# Shaping a nanobody against a Catalinimonas nucleotidyltransferase domain

A tryptophan in the C-terminal tail was the most distinctive residue of the site, lying among helices, strands and loops. It belonged to the target, a nucleotidyltransferase domain-containing protein from Catalinimonas.

Target sequence: MKIHNNIPQQVKEAVLALDSEAEVVLFGSQARGDSHEESDWDFLIISDKLAQKEEKRRLRSVLLDMELQDEVIISQIVMTPNEWKRSTGMPLYEEITNEGQWV

Starting nanobody: QVQLVESGGGLVQAGGSLRLSCAASGRLFLLLVMAWFRQAPGKEREFVAAVKGGGKTDYADSVKGRFTISRDNAKNTVFLQMNSLKPEDTAVYYCAAARLGYNYDWRGYYDYWGQGTQVTVSS

Predicted starting complex, target first:
């Protein structure tokens, strides 16, 4: 069992290995600093490439390996830049844009 | 890469108003914290106001109630409405941007800076 202190950086590196143009945003309790022991690590991933069905599957597989290695739960939402731009007004959008961390 | 261009500075009498604008380039403007700083001659640059993509704001105590920061996310533009201006508001005003981050220090480090616009308040 291996404990890591930098889950956001590891997720960013794994994502960029699949799409160098992707952007990674941490949100939720880990970004706010009010997490507890079993809190998810919530990420928004903005990528045209990784929003495609086969690429989402590859991404999930990589993140699953990290979850098993570090014994954490990583939850991701993948959007294209256009989908992200159209998300204005949704509660998640405001949470991310006020409290998130652009990794 | 973000480029910032300020406009709207000028000369105004004490008690007057002025509106500064800052046009930002680049994608993902919504993930930038936008801010205004100012620097008077012989003084250190100081924080004025900041706004996050979701609308949360912070203000220096010296400008609360007189200045309002806002942004138009569709136009990638941030504004500073300055009312009840005083001679001590005279400074070069800089637009700044930072990547939305975990820490709460809105008054600290900013990655991108404009060239500044002069505001002069006469008595």
């Amino acid at each position: 069992m291996k404990i890591h202190n930098n889950i956001p950086q590891q997720v960013k590196e794994a994502v960029l290995a699949l799409d160098s143009e992707a952007e990674v945003v941490l949100f939720g309790s880990q970004a706010r600093g009010d997490s507890h022991e079993e809190s998810d690590w919530d990420f928004l991933i903005i990528s045209d490439k990784l929003a495609q069905k086969e690429e989402k599957r590859r991404l999930r597989s990589v993140l699953l390996d990290m979850e098993l290695q570090d014994e954490v739960i990583i939850s991701q939402i993948v959007m294209t830049p256009n989908e992200w731009k159209r998300s204005t007004g949704m509660p998640l959008y405001e949470e991310i844009t006020n409290e998130g961390q652009w990794v | 890469q973000v480029q910032l261009v300020e406009s709207g500075g000028g000369l105004v009498q004490a008690g007057g108003s002025l509106r500064l604008s800052c046009a930002a380039s680049g994608r993902l403007f919504l993930l930038l914290v936008m801010a205004w700083f100012r620097q008077a001659p012989g003084k250190e640059r100081e924080f004025v106001a900041a706004v996050k993509g979701g609308g949360k704001t912070d203000y220096a105590d010296s400008v609360k109630g007189r200045f309002t920061i806002s942004r138009d996310n569709a136009k990638n533009t941030v504004f500073l409405q300055m009312n009840s201006l005083k001679p001590e508001d005279t400074a070069v005003y800089y637009c700044a941007a930072a990547r939305l981050g975990y820490n709460y220090d809105w008054r600290g480090y900013y990655d991108y800076w404009g060239q500044g616009t002069q505001v002069t308040v006469s008595s």

All structures and effects on binding described here came from a predictive model, and none from an experiment. Residues are numbered sequentially along each chain, without an antibody numbering scheme. Each trial mutated the template, meaning the best design so far, and was judged against it.

At the start, all three binding loops of the nanobody met the target. Leucines in CDR1 gathered around target Trp102, the glycine-rich CDR2 hydrogen-bonded to target Thr97 and Asn98 near the end of a helix, and CDR3 lay along the target's tail.

## The three loops around the helix and tail

Trial 1 put glycine in place of Tyr102 in CDR3, and the nanobody was predicted to bind more tightly. The tyrosine had made no consistent contact, whereas the glycine brushed target Ala31, Glu99, Gly100 and Gln101. Binder Leu31 also gained packing against target Trp84. Removing a bulky, unengaged ring may have let the loop settle closer. This design became the template.

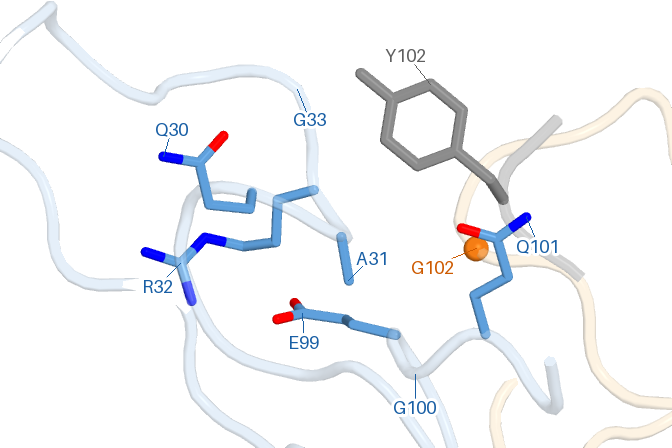
Glycine in place of binder Tyr102 near target Ala31, Gly100 and Gln101, with the old side chain gray, the new residue orange and the target's residues blue. These views use one predicted model apiece and draw its polar contacts as dashes; a bond that most other predictions lack is treated as absent in the text.

In trial 2, glycine in place of Leu31 in CDR1 gave a far poorer predicted binder. The leucine had rested against target Val25, Trp84 and Trp102, and without it the nanobody could not be placed reliably. Glycine has no side chain to cover such a hydrophobic patch, which probably explained the loss.

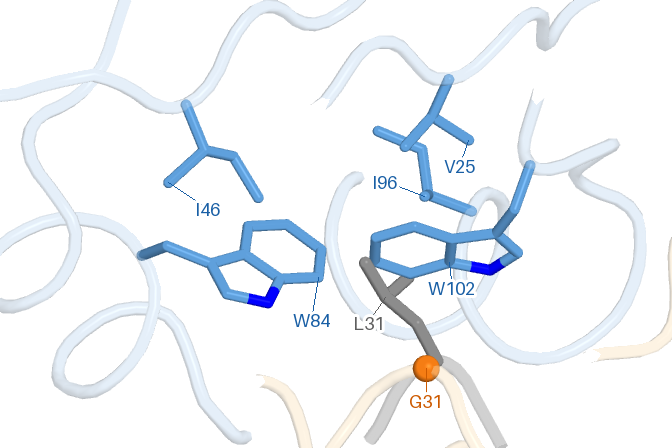
Glycine in place of binder Leu31, with target Val25, Trp84 and Trp102.

Valine in place of Gly53 in CDR2, tested in trial 3, had a strongly negative predicted effect. The glycine's backbone had hydrogen-bonded to the backbone of target Thr97, while the mutant had no dependable binding geometry. So close an approach may have left little room for a branched side chain.

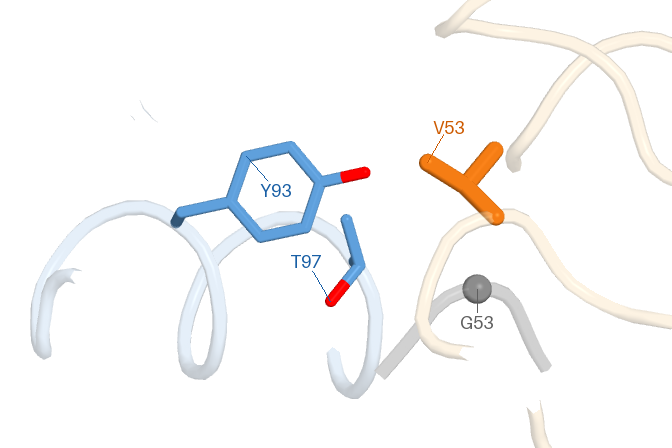
Valine in place of binder Gly53, with target Tyr93 and Thr97.

With phenylalanine in place of Leu100 in CDR3, the design of trial 4 was predicted to bind much more weakly. The leucine had packed against target Thr97 and Gly100 while its backbone paired with that of target Trp102. No convincing complex emerged with phenylalanine, suggesting that the larger, rigid ring did not fit, hydrophobic though it was. The template remained that of trial 1.

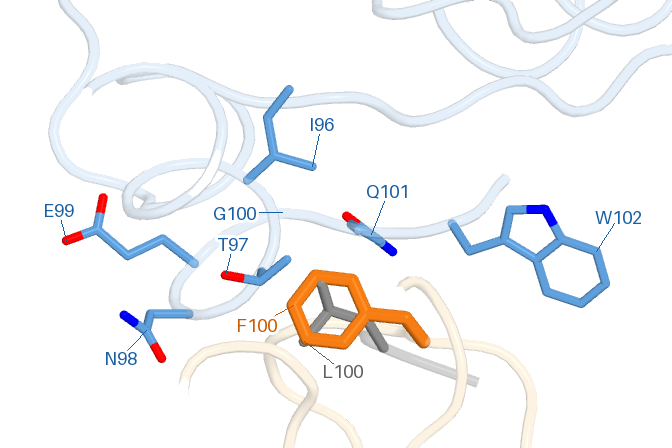
Phenylalanine in place of binder Leu100, with target Thr97, Gly100 and Trp102.

Trial 5 introduced aspartate in place of Leu30 in CDR1 and produced a far better predicted binder. In the template, the leucine had only grazed target Trp84, Thr88 and Thr97. Aspartate packed against target Trp84, Tyr93 and Thr97 and hydrogen-bonded to the tryptophan and tyrosine. These aromatic residues carry polar donors, an indole NH and a hydroxyl, which a carboxylate is well suited to meet.

Elsewhere, binder Gly54 gained a backbone bond to the main chain of target Thr97, while binder Leu31 lost its packing against target Val25 and Trp84. The gains apparently outweighed that loss, and Asp30 joined Gly102 in the template.

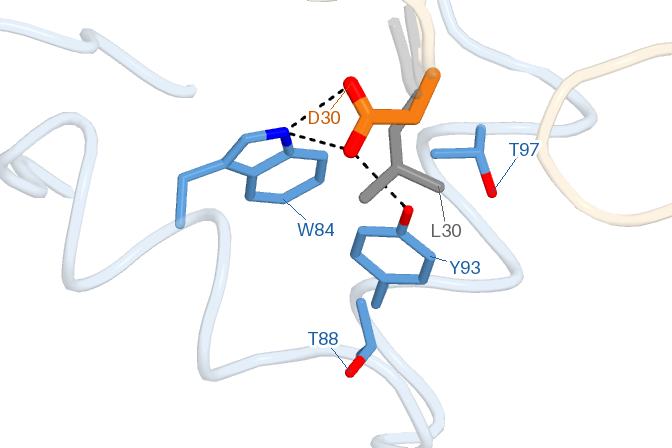
Aspartate in place of binder Leu30, with target Trp84, Thr88, Tyr93 and Thr97.

## CDR2 and CDR3 along the target's C-terminal stretch

Trial 6 combined aspartate in place of Gly54 in CDR2 with aspartate in place of Gly101 in CDR3, and the predicted effect was strongly negative. Binder Asp101 gained a hydrogen bond to target Gln101, but Asp54 merely packed against target Asn98, giving up the glycine's backbone bonds. Binder Gly53, Gly55 and Lys56 also lost their backbone bonds to the helix, although Lys56 found another hydrogen bond to target Asn98. Disruption of CDR2 seemed the likelier cause, but neither mutation was tested alone, and neither was kept.

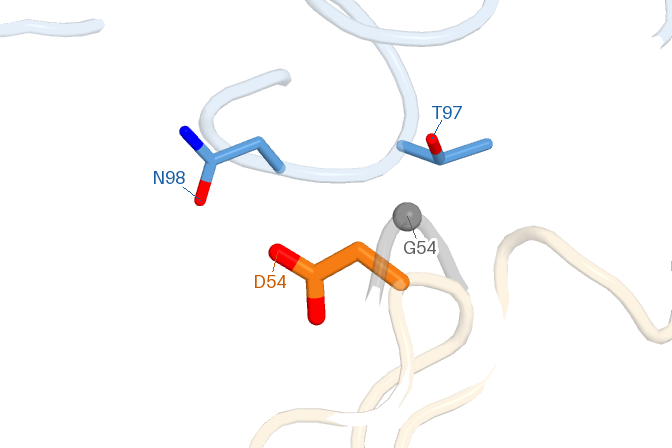
Aspartate in place of binder Gly54, with target Thr97 and Asn98.

Leucine in place of Arg99 in CDR3 made the design of trial 7 a much poorer predicted binder. Leucine still packed against target Trp102, and it removed a positive charge from beside target Lys12. However, it could not replace the arginine's hydrogen bond to the backbone of target Val103. The arginine's long, polar reach seemed to be worth more than relief from charge repulsion, and it stayed.

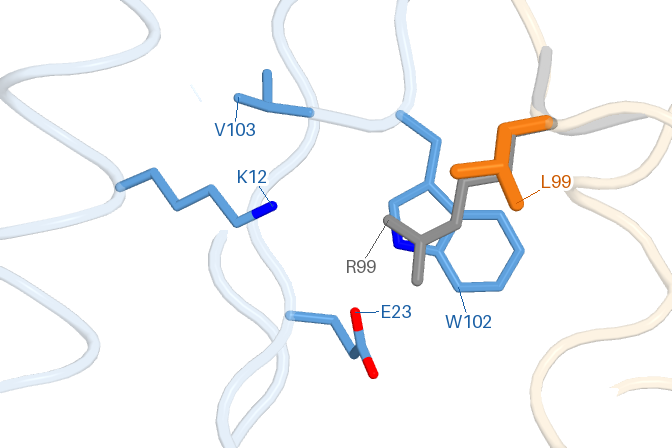
Leucine in place of binder Arg99, with target Lys12, Glu23, Trp102 and Val103.

In trial 8, a nanobody with serine in place of Gly101 and glutamine in place of Gly102 was predicted to bind more weakly. Serine, like the glycine before it, only skimmed target Gly100 and Gln101. In this template, binder Gly102 shared a backbone hydrogen bond with target Gly100, which glutamine exchanged for faint contacts with target Gln30 through Gly33 and Gln101. Losing both flexible glycines may have constrained the loop, though the separate effects were unknown. The pair was discarded.

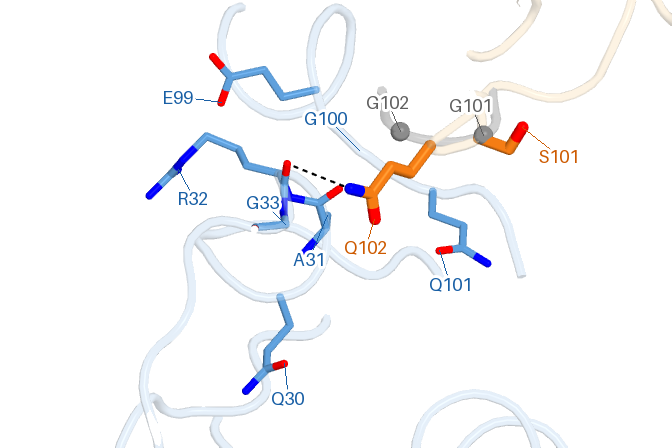
Serine and glutamine in place of binder Gly101 and Gly102, respectively, with target Gln30 through Gly33 and Glu99 through Gln101.

Trial 9 placed threonine in place of Lys52 in CDR2, leaving predicted binding about the same. Lysine had packed against target Asn98 and hydrogen-bonded to its backbone. Threonine also hydrogen-bonded to that asparagine, so a small polar group seemed able to stand in for a long, charged one. The template kept its lysine.

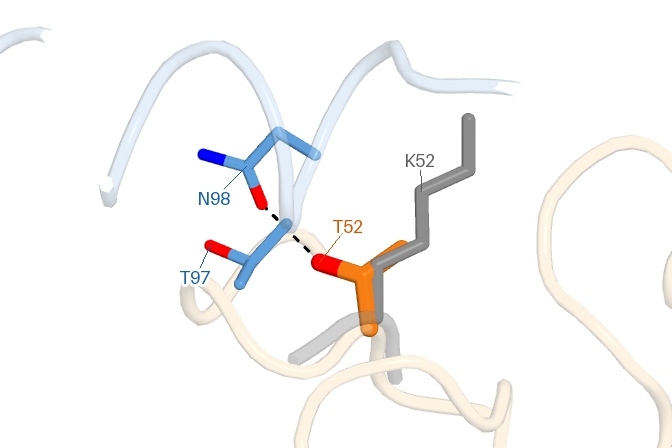
Threonine in place of binder Lys52, with target Thr97 and Asn98.

For glycine in place of binder Leu100, in trial 10, the predicted effect was negative. The leucine's packing gave way to glancing contact with target Gly100 and Gln101. Its backbone bond to target Trp102 also disappeared, although binder Arg99 formed one instead, perhaps cushioning the loss. Together with the phenylalanine result, this suggested a space best filled by a medium-sized side chain, and leucine was retained.

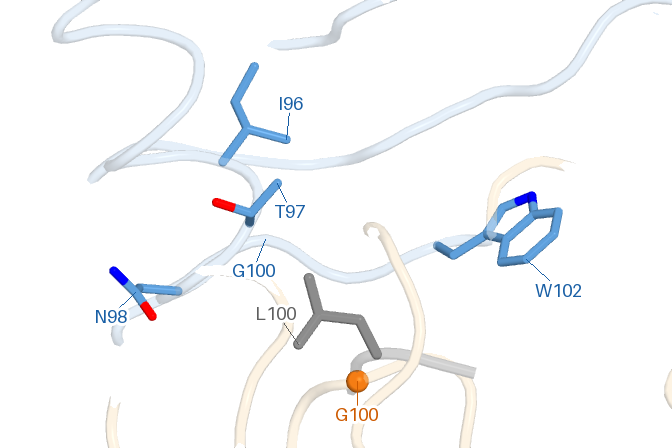
Glycine in place of binder Leu100, with target Thr97, Gly100 and Trp102.

## The aromatic patch and the CDR2 turn

Trial 11 put methionine in place of binder Asp30, and the design was predicted to bind far more weakly. Methionine preserved the packing against target Trp84, Tyr93 and Thr97, but the hydrogen bonds vanished. Since both leucine and methionine fell well short of aspartate, polar bonding appeared to matter more here than simply filling space. Aspartate remained in the template.

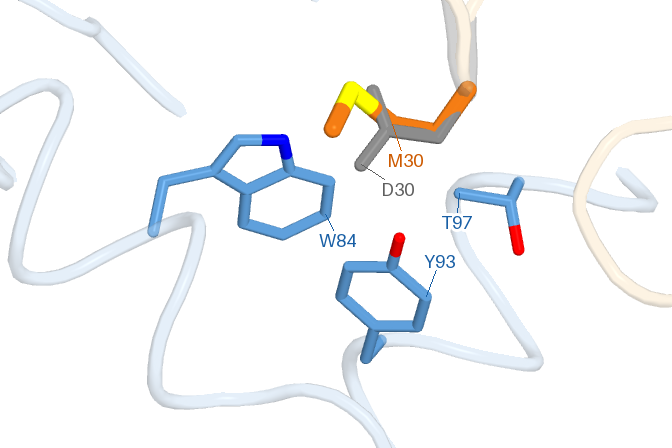
Methionine in place of binder Asp30, with target Trp84, Tyr93 and Thr97.

Serine in place of Gly53 and serine in place of Gly102 together made the nanobody of trial 12 a poorer predicted binder. Ser53 packed against target Thr97 but lost the backbone bond to it, and neighboring Gly54 lost its bonds to target Thr97 and Asn98. In CDR3, Ser102 held no lasting contact. The CDR2 changes again suggested crowding at position 53, but either mutation could have contributed, and both were dropped.

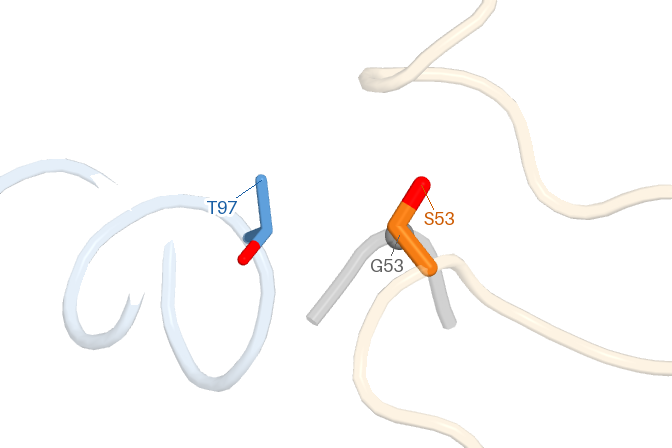
Serine in place of binder Gly53, with target Thr97.

In trial 13, glutamine in place of binder Leu31 had a large negative predicted effect. The leucine's only firm partner in this template was target Trp102, yet the mutant could not be positioned with confidence. Glutamine offered similar bulk with a polar tip. Taken with the glycine result, this implied that the position needed a side chain, and a hydrophobic one.

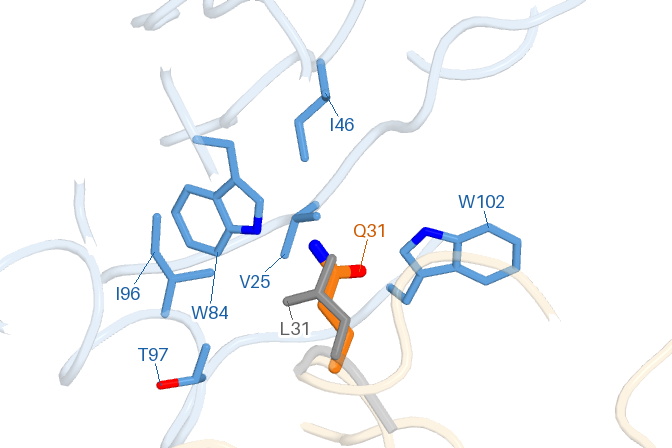
Glutamine in place of binder Leu31, with target Val25, Ile46, Trp84 and Trp102.

Trial 14 tested alanine in place of Thr57 in CDR2, and the predicted effect was essentially neutral. Neither residue made a persistent contact with the target, consistent with a position outside the interface. The template was unchanged.

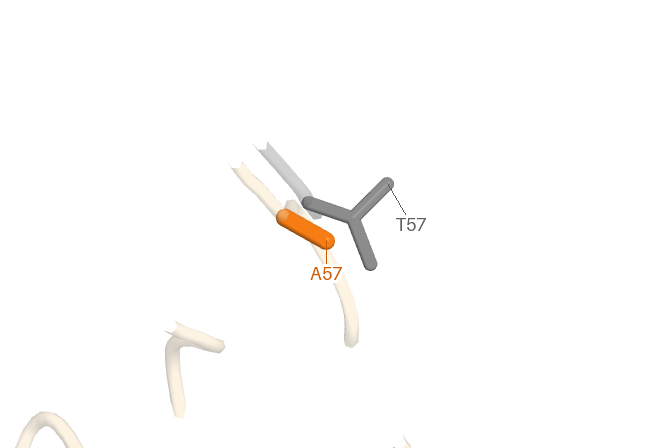
Alanine in place of binder Thr57, with no target residue near enough to be drawn.

The nanobody of trial 15, carrying serine in place of Gly54 and leucine in place of Arg99, was predicted to bind much more weakly. The original residues had bonded to the target's helix and tail, respectively, and the double mutant yielded no trustworthy arrangement. Because Leu99 had already been very costly alone, this rejected pair revealed little about the serine itself.

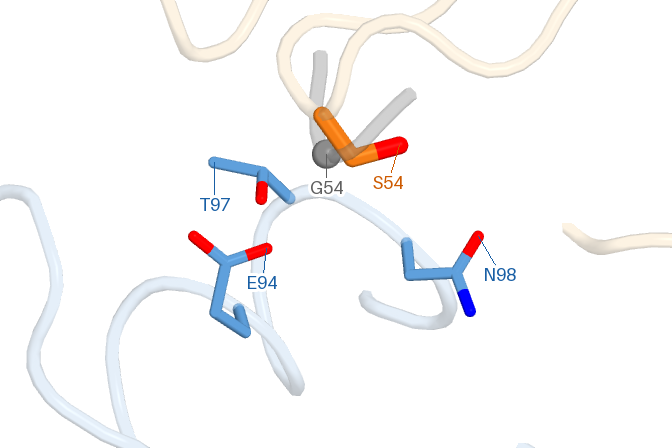
Serine in place of binder Gly54, with target Glu94, Thr97 and Asn98.

Arginine in place of binder Gly54, in trial 16, gave a far poorer predicted binder. Arginine packed against target Tyr93 and formed a salt bridge with target Glu94. Yet the backbone bonds from binder residues 53 through 56 to target Thr97 and Asn98 were lost, as they had been in trial 6. Oppositely charged replacements had thus accompanied the same disruption, suggesting that the turn depended on glycine's small size or conformational freedom. The template was still that of trial 5.

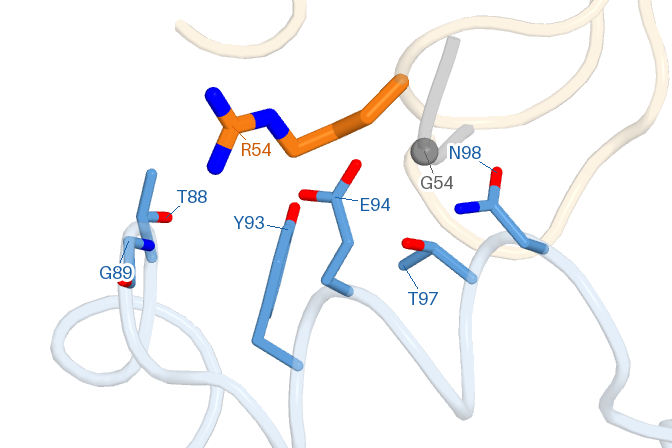
Arginine in place of binder Gly54, with target Tyr93, Glu94, Thr97 and Asn98.

## The CDR1 and CDR3 flanks

Trial 17 paired tyrosine in place of Leu28 in CDR1 with alanine in place of Tyr104 in CDR3, and the design was predicted to bind more tightly. Tyr28 kept the leucine's contacts with target Glu23, Ile46 and Trp102 and also reached target Trp84, while binder Leu31 regained target Val25. Binder position 104 had no stable contact before or after. The broader ring at position 28 offered a plausible explanation, but an indirect contribution from the alanine could not be excluded. Both mutations entered the template.

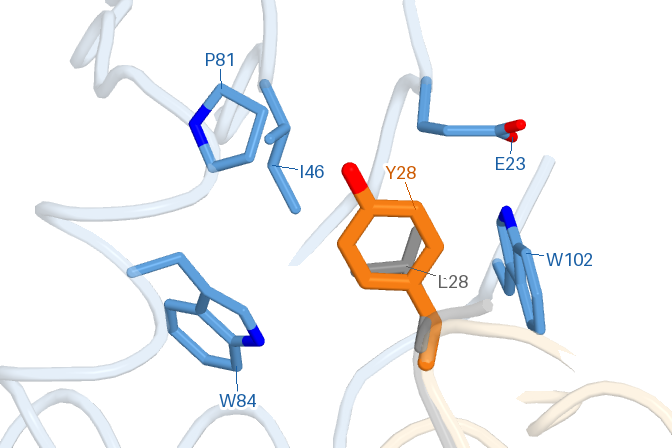
Tyrosine in place of binder Leu28, with target Glu23, Ile46, Trp84 and Trp102.

With threonine in place of binder Gly102, trial 18 left predicted binding essentially unchanged. The backbone bond to target Gly100 was lost, and threonine made only light contact with target Trp102. That bond therefore seemed dispensable, which cautioned against blaming its loss for trials 8 and 12. The contacts did not explain why threonine was tolerated. Glycine stayed in the template.

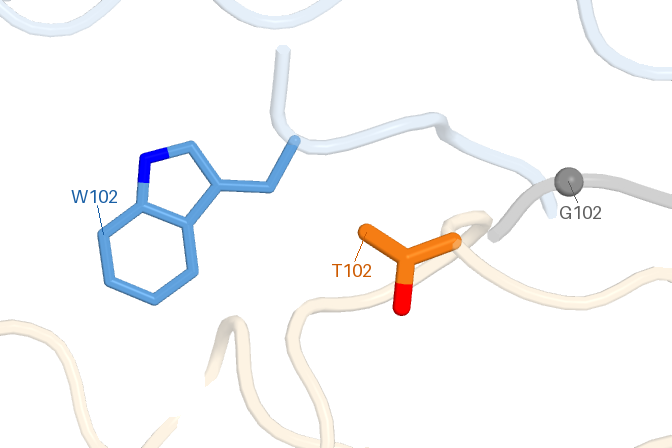
Threonine in place of binder Gly102, with target Trp102 and the old binder laid onto the new pose.

## What the target asked of a binder

The best design overall came from trial 17. It carried tyrosine in place of Leu28, aspartate in place of Leu30, glycine in place of Tyr102 and alanine in place of Tyr104. It was a far better predicted binder than the starting nanobody, and its interface was modelled with confidence.

Final nanobody: QVQLVESGGGLVQAGGSLRLSCAASGRYFDLLVMAWFRQAPGKEREFVAAVKGGGKTDYADSVKGRFTISRDNAKNTVFLQMNSLKPEDTAVYYCAAARLGGNADWRGYYDYWGQGTQVTVSS

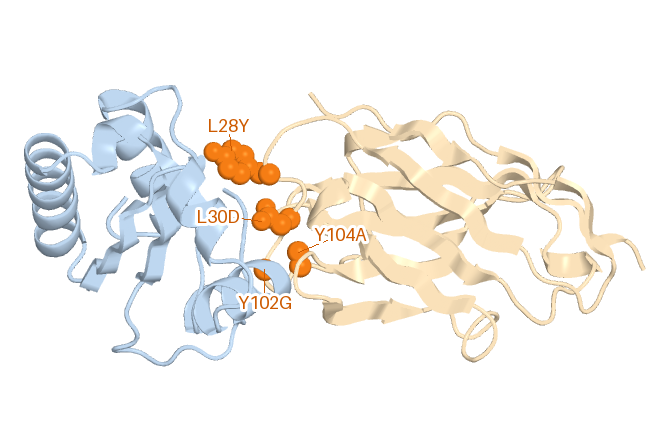
The whole final complex, with the target pale blue, the binder pale orange and the side chains that differ from the start as orange spheres.

In CDR1, the predictions favored hydrophobic cover around target Trp102, supplied by binder Leu31, Leu32 and Tyr28, although the tyrosine was never tested alone. Beside this cluster they favored aspartate at position 30, accepting hydrogen bonds from target Trp84 and Tyr93.

In CDR2, they favored glycines at positions 53 and 54, within a turn whose backbone gripped target Thr97 and Asn98 while binder Lys56 paired with target Glu99. In CDR3, they favored a leucine-sized side chain at position 100 and arginine at 99. In the final model, that arginine packed against target Trp102, bonded to the backbone of target Val103 and formed a salt bridge with target Glu23. Binder positions 52, 57 and 102 allowed some variation.

The predictions argued against removing or polarizing the side chain of binder Leu31, placing a nonpolar residue at 30 or 99, and greatly enlarging or shrinking Leu100. They also argued against side chains at 53 and 54, where new contacts did not appear to repay the loss of backbone hydrogen bonds.